Substitutions in an antibody Fv against a bacterial DUF2004 domain-containing protein

Target, a bacterial DUF2004 domain-containing protein: MAKYGVILKLSYKGKAIEEADVPIIVDALDLEEVLRTLEEDREIQIELEDFASQNYGELEFDAWKPIKIFQFILTEDGDIDEDNEPNVVWEV

Starting Fv, with heavy and light chains each numbered sequentially: VH: EVQLVESGGGVVQPGRSLRLSCAASGFTLENYAMHWVRQAPGKGPEWVAVIDAFNNITHSADSVKGRFTISRDNSFNTLYLQMNSLGPEDTAVYYCARQKPGWIGYGGYRALYFWGQGTLVTVSS VL: QSVLTQPPSVSGAPGQRVTISCTGSSSNIDAGNSFHWYQQLPGRAPKLLIFDNNKRRSGVPDRFSGSKSGTSASLAITGLQTEDEAYYYCQSVLADGKTLVFGGGTKVTVL

Backbone model:
């Protein structure tokens, strides 16, 4: 199981919302599972709404999509290795 | 190797302005929330401001709101603090710090993992 | 009127255990907020030791441990060593989720 960092672009009525991207961790076996999770996980909307409310105020959005995905390097304890920059493994 | 190097400190008169820089190396600045934290002589740290990862949304302490502006230039991998209307109460060592990733599902929210060595700002008449 | 209150100093002999309290104001600190701890050696920047109440930064010895109870936190150092002599700061986020606050610091002296 690896940890992936995903940058999600939010949109409203088909228009991307500038400067309101959302970073989320997805635990997955591989990139294909990351992408599937982002499409199928109903809990993601709740997490995005909470993050946006805390960081962007009253922001209305109705869709999101990945624009950049990192694969993190982990420490022995399974935490993200802060001393090493993660690899970009996918980008639009 | 992650490094943060602050510069731009010095002695200034009250009412003047300074701009601090924090040169980042070993990582892509845009991917991390970045902070300024100051520490007056003999006192504990005081948080000043943050600019969040991937966007340019900022928050600042009430004590500096309207006077200080945090910003960054991702093409030069450099963080800035514009400090206006300086007073004696702003005298401190100013540190830049890299936050642990502020990602949904990752802990360490607003924990400051890497710190520079600081630059001294003295506001004196 | 500190949001996070720490004792100004604690001391112990080598090998002993010391604890540092960090008492949060319940009006400013949400009970669900996490606490982080920093060590600052003389003339140096603070260094993260403990995050999320009880998680050690990679490379921090397990003789450092943290805990939380409501709006308060505690850092424990067991097997105290001379190199542990430093200032220690707790840190949290105010109820607004945006403002970071630090305690005033605790000087640990090794006798």
């Amino acid at each position: 199981m690896a940890k992936y960092g995903v940058i999600l672009k939010l949109s409203y009525k088909g228009k991307a919302i500038e400067e309101a991207d959302v970073p989320i961790i997805v635990d997955a076996l591989d990139l294909e599972e990351v992408l599937r999770t982002l499409e199928e996980d109903r809990e993601i909307q709740i997490e995005l709404e909470d993050f946006a409310s805390q960081n962007y105020g009253e922001l209305e959005f109705d869709a999101w999509k990945p624009i950049k995905i990192f694969q993190f390097i982990l420490t022995e304890d399974g935490d993200i290795d802060e001393d090493n920059e993660p690899n970009v493994v996918w980008e639009v | 190797e992650v490094q943060l190097v602050e510069s731009g400190g010095g002695v200034v008169q009250p009412g003047r302005s300074l701009r601090l820089s924090c040169a980042a190396s070993g990582f892509t600045l845009e991917n991390y929330a970045m902070h300024w934290v100051r520490q007056a002589p003999g006192k504990g740290p005081e948080w000043v401001a943050v600019i969040d990862a991937f966007n340019n949304i900022t928050h600042s302490a009430d004590s500096v709101k309207g006077r200080f502006t945090i910003s960054r230039d991702n093409s030069f991998n450099t963080l800035y603090l514009q400090m206006n209307s300086l007073g004696p109460e702003d005298t401190a060592v100013y540190y830049c710090a890299r936050q642990k990733p502020g990602w949904i599902g990752y802990g360490g929210y607003r924990a400051l993992y890497f710190w520079g060595q600081g630059t001294l700002v003295t506001v004196s008449s | 009127q500190s949001v996070l209150t720490q004792p100004p100093s604690v001391s112990g002999a080598p090998g002993q255990r010391v604890t540092i309290s960090c008492t949060g104001s319940s009006s400013n600190i949400d009970a669900g907020n996490s606490f982080h701890w920093y060590q600052q050696l003389p003339g140096r920047a603070p260094k993260l030791l403990i995050f999320d109440n009880n998680k050690r930064r990679s490379g921090v010895p397990d003789r450092f441990s943290g805990s939380k109870s409501g709006t308060s936190a505690s850092l424990a150092i067991t097997g105290l060593q001379t190199e542990d002599e430093a200032y220690y700061y707790c840190q949290s986020v105010l109820a607004d989720g945006k403002t970071l606050v630090f305690g005033g610091g605790t000087k640990v002296t090794v006798l």

Every structure and every effect on binding described here was computed by a predictive model, not measured.

Mutant 1. Heavy F114K replaced a CDR-H3 ring that lay against target E82 and D83. Predicted affinity was about the same, and the starting Fv remained the working design. The lysine formed a salt bridge with D83, while heavy N55 lost its hydrogen bond to target Y56. The new charge pair may simply have offset the lost contacts.

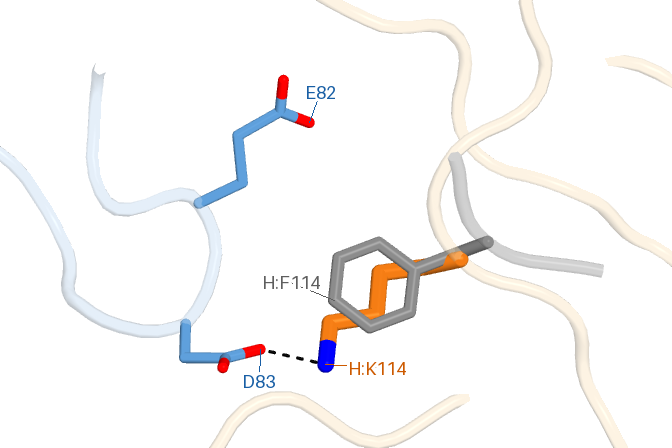
Heavy F114K beside target E82 and D83, with the old side chain gray, the new one orange and target residues blue. Only one of the repeated predictions is pictured each time, with dashes for its possible hydrogen bonds; the discussion ignores those that don't recur across predictions.

Mutant 2. Heavy R98M was combined with heavy Y106R in CDR-H3. R98 had formed a salt bridge with target E82 and a hydrogen bond to its backbone; Y106 had hydrogen-bonded to E82 and rested on target I25 and I80. The pair lowered predicted affinity and was dropped. The complex could not be modelled reliably, so the cause may have been the lost charge at 98, the lost ring at 106, or both.

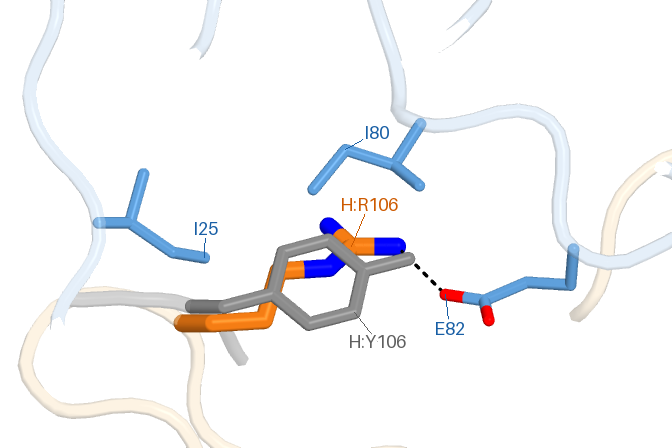
Heavy Y106R with target I25, I80 and E82.

Mutant 3. Heavy F54L in CDR-H2 came with heavy I104Y in CDR-H3. F54 had touched target I7 and F70, while I104 sat against target V22, I24, E47 and F51 and paired its backbone with P23 and I25. Predicted affinity was lower than for the working design, and no dependable binding geometry emerged. Tyrosine may have been too bulky, or leucine a poor substitute for the ring, but the effects could not be separated.

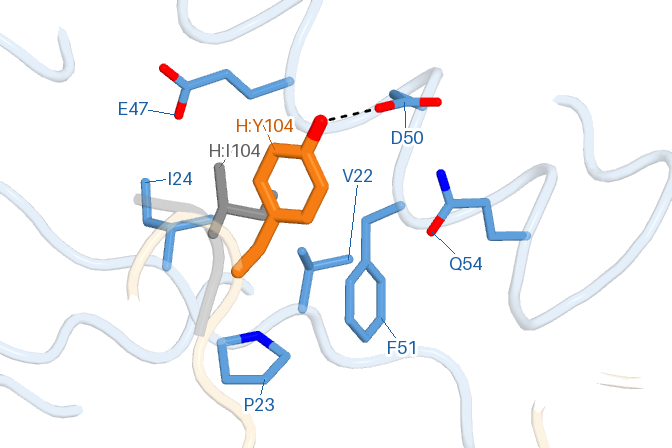
Heavy I104Y among target residues including V22, I24, E47 and F51.

Mutant 4. Heavy F114L put a smaller hydrophobic residue in place of the ring against target E82 and D83. Predicted affinity hardly moved, and F114 stayed. Leucine made no lasting contact and heavy R98 lost its salt bridge to E82, but heavy V2 now touched D83 and heavy Y113 hydrogen-bonded to it. These gains may have compensated, and the ring appeared dispensable.

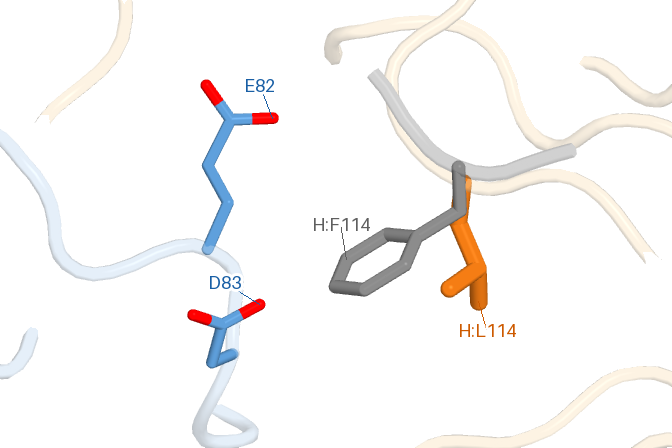
Heavy F114L with target E82 and D83.

Mutant 5. Heavy D52Q removed a negative charge from a CDR-H2 position with no consistent target contact. Predicted affinity was essentially unchanged, and the substitution was not kept. The mutant's placement on the target was uncertain, leaving no structural explanation.

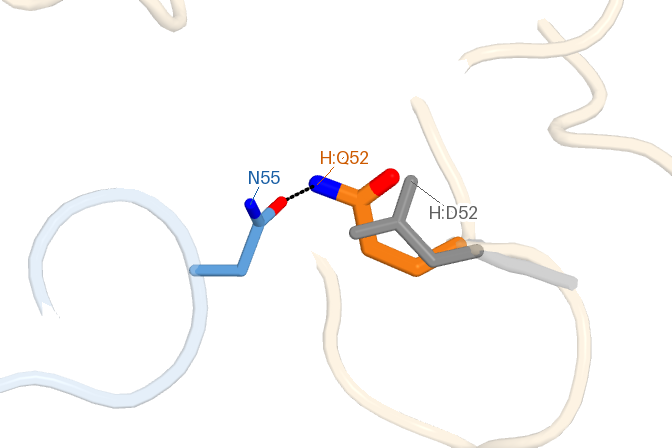
Heavy D52Q with target N55.

Mutant 6. Heavy F54G removed the side chain that lay on target I7 and F70. The result was lower predicted affinity, so F54 was retained. Although no reliable complex was obtained, this single substitution showed that the position mattered in the predictions. Glycine probably gave up hydrophobic packing and may also have loosened the loop.

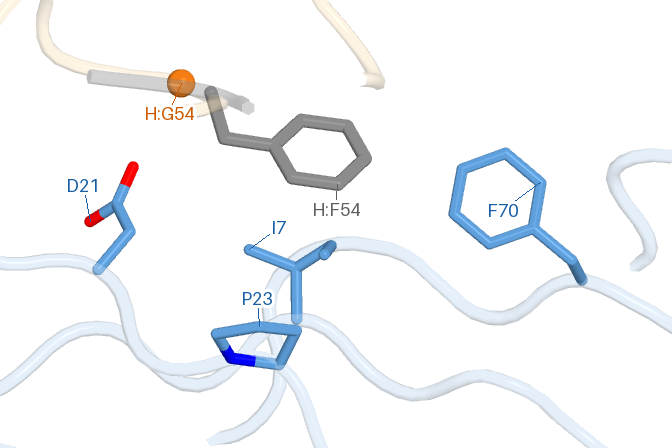
Heavy F54G with target I7, D21, P23 and F70.

Mutant 7. Heavy P101V replaced a CDR-H3 proline that rested against target E82. Predicted affinity was far higher, and this mutant became the working design. Valine packed against target F72 and I80, and its backbone hydrogen-bonded to E82. Light K55 gained a salt bridge to target D79, while heavy W103 and I104 lost contact with target V6 and V22, respectively. Proline lacks a backbone NH, so valine plausibly helped by supplying a hydrogen-bond donor as well as a compact side chain for the hydrophobic patch.

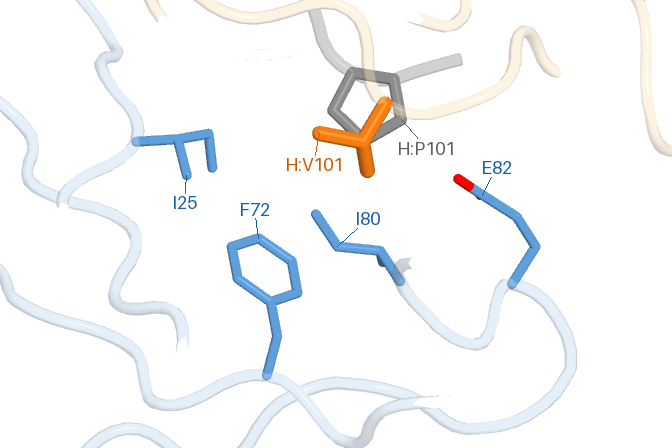
Heavy P101V with target I25, F72, I80 and E82.

Mutant 8. Heavy T28H in CDR-H1 was paired with light R57H in CDR-L2. T28 had hydrogen-bonded to target E85 through both backbone and side chain; R57 had no persistent contact. Against the new working design, predicted affinity was far lower, and both were discarded. Heavy H28 kept the bonds to E85, and light H57 still did not engage the target. Elsewhere, heavy R98 lost its salt bridge to target E82, and heavy V101 and Y106 lost packing against target I80 and K3, respectively. V101 gained contact with E82, and heavy Y113 a hydrogen bond to target D83. The cost may have come indirectly from this CDR-H3 rearrangement, through either substitution.

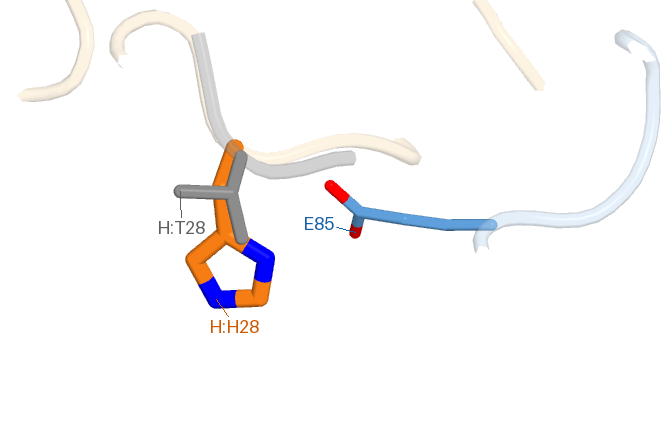
Heavy T28H with target E85.

Mutant 9. Heavy F54L and heavy N55D altered adjacent CDR-H2 residues. In the working design, F54 touched target I7, P23 and F70, and N55 hydrogen-bonded to the backbone of target D21. Much lower predicted affinity ruled out the pair. No trustworthy arrangement of the complex was found, but leucine may have covered less surface, and aspartate may have been repelled by target E19 and D21.

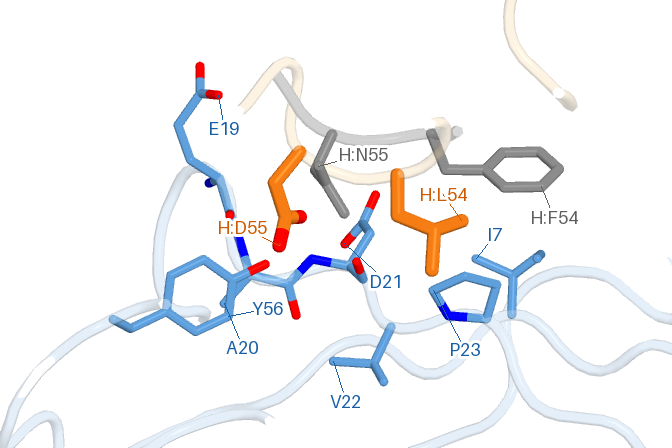
Heavy F54L and N55D laid onto the earlier design's pose, with target residues including I7, E19, D21 and P23.

Mutant 10. Heavy N31I in CDR-H1 accompanied light A95S in CDR-L3. N31 had only grazed target F70 and E85, and A95 had no stable contact. Predicted affinity came out higher, and both entered the working design. Isoleucine settled against target P86, whereas serine gained no lasting partner. Added nonpolar packing was the likelier explanation, though neither substitution was tested alone.

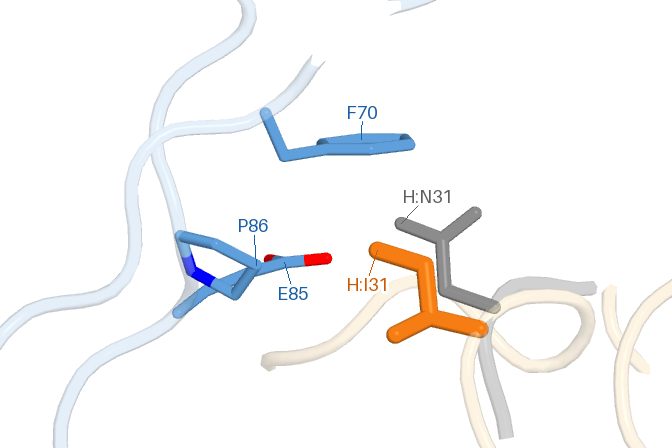
Heavy N31I with target F70, E85 and P86.

Mutant 11. Heavy K100R and heavy Y109G both fell in CDR-H3. K100 had lain against target E82 and formed a salt bridge with it, while Y109 had no regular contact. Together they gave higher predicted affinity and were carried forward. Arginine still touched E82, though without the salt bridge, and glycine did not engage the target. The contacts did not explain the gain; a change in the loop's preferred shape was one possibility.

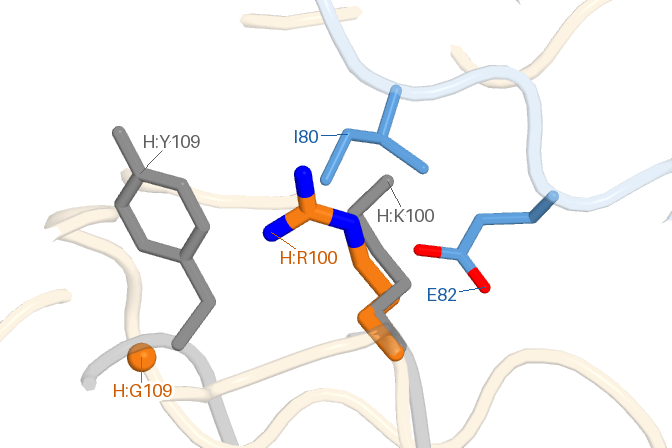
Heavy K100R and Y109G with target I80 and E82.

Mutant 12. Heavy N55D was tried with heavy Y106K. N55 had bonded to the backbone of target D21; Y106 by now lay across target K3, I25 and I80 and hydrogen-bonded to the I80 backbone. Predicted affinity was lower, leaving the working design as it was. Aspartate only brushed target E19, D21, F51 and Y56. Lysine kept the I25 and I80 packing but lost K3 and the hydrogen bond. Each substitution removed a hydrogen bond and placed a charge near a like charge, so either could have contributed.

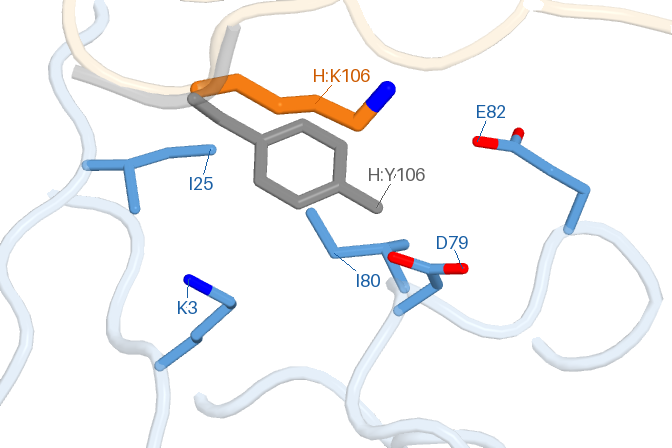
Heavy Y106K with target K3, I25, D79, I80 and E82.

Mutant 13. Heavy Y113K replaced a CDR-H3 tyrosine that touched target E82 and D83 and hydrogen-bonded to D83. There was little change in predicted affinity, and tyrosine stayed. Lysine formed a salt bridge with D83 and heavy V101 gained contact with E82, but heavy R98 lost its bridge to E82. One charge pair seemed to have been traded for another.

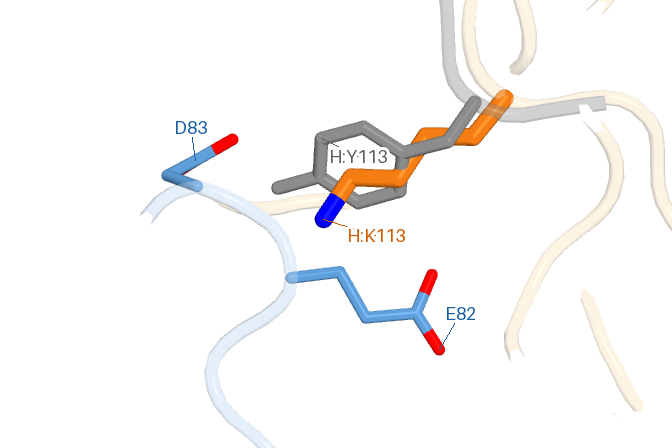
Heavy Y113K with target E82 and D83.

Mutant 14. Heavy N56H in CDR-H2 and heavy G105H in CDR-H3 changed residues that had just skimmed target E19 and I25, respectively. Predicted affinity stayed roughly level, so neither was adopted. H56 remained peripheral, but H105 pressed against target I24, I25, E43, I44 and E47 and hydrogen-bonded to E47. These contacts did not account for the flat result; loop strain or the cost of burying polar groups may have cancelled their benefit.

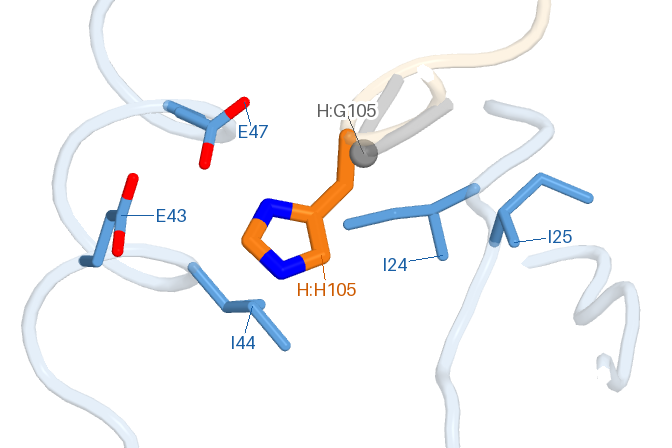
Heavy G105H with target I24, I25, E43, I44 and E47.

Mutant 15. Heavy V101W was combined with heavy Y113I. V101 had sat on target F72 and I80 with its backbone bonded to E82, and Y113 had touched target E82 and D83, hydrogen-bonding to the latter. Predicted affinity was far lower, and the pair was set aside. Tryptophan kept F72 and the backbone bond but exchanged I80 for target E82 and P86. Isoleucine touched only E82, and light K55 lost its salt bridge to target D79. The large ring may have displaced the loop, although losing the D83 contact could also have mattered.

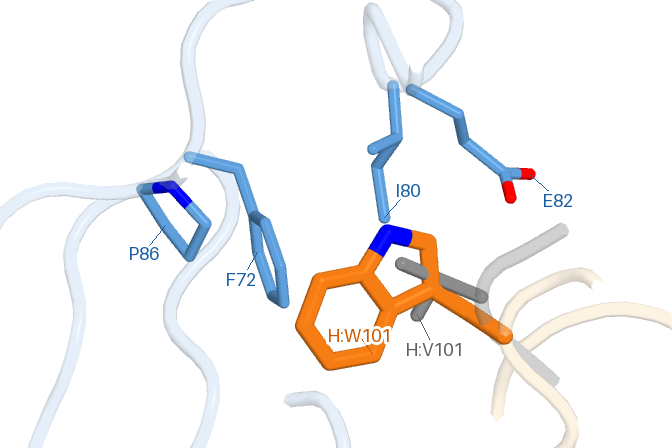
Heavy V101W with target F72, I80, E82 and P86.

The best design was mutant 11, which carried heavy N31I, K100R, P101V and Y109G with light A95S. Its predicted affinity was far higher than that of the starting Fv, and its interface was modelled with confidence.

Final design: VH: EVQLVESGGGVVQPGRSLRLSCAASGFTLEIYAMHWVRQAPGKGPEWVAVIDAFNNITHSADSVKGRFTISRDNSFNTLYLQMNSLGPEDTAVYYCARQRVGWIGYGGGRALYFWGQGTLVTVSS VL: QSVLTQPPSVSGAPGQRVTISCTGSSSNIDAGNSFHWYQQLPGRAPKLLIFDNNKRRSGVPDRFSGSKSGTSASLAITGLQTEDEAYYYCQSVLSDGKTLVFGGGTKVTVL

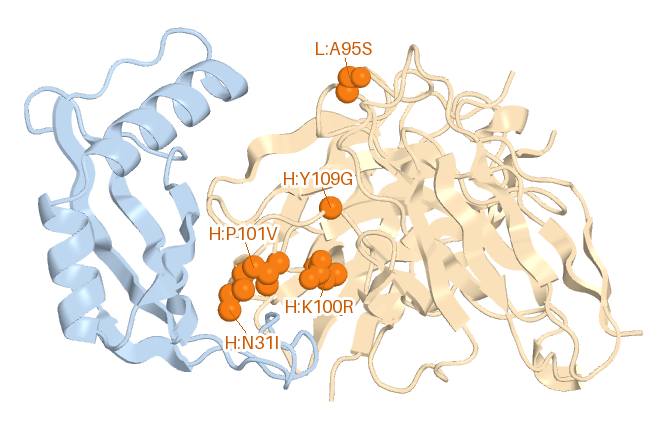
The whole final complex, with the target pale blue, the binder pale orange and side chains that differ from the start as orange spheres.

The predictions favored a binder that covered the target's hydrophobic strands and met its acidic loop with hydrogen-bond donors and positive charges. Heavy W103, never varied, spanned target G5, I7, P23 to I25, F70 and F72, while heavy I104 paired its backbone with target P23 and I25. The clearest preference was for valine at heavy 101, a compact hydrophobic residue that reached target F72 and I80 and offered a backbone NH. The results also supported an aromatic ring at heavy 54 and, from paired substitutions only, tyrosine at heavy 106, neutral asparagine at heavy 55 and a nonpolar residue at heavy 31.

Along the acidic loop, heavy R98 and R100 met target E82, heavy Y113 met D83, heavy T28 met E85 and light K55 met D79. Further lysines at heavy 113 or 114 brought no predicted gain. The predictions disfavored glycine at heavy 54, as well as the mutants combining histidines at heavy 28 and light 57 or containing leucine at heavy 54, aspartate at heavy 55, methionine at heavy 98, a positive charge at heavy 106, or a large aromatic residue at heavy 101 or 104.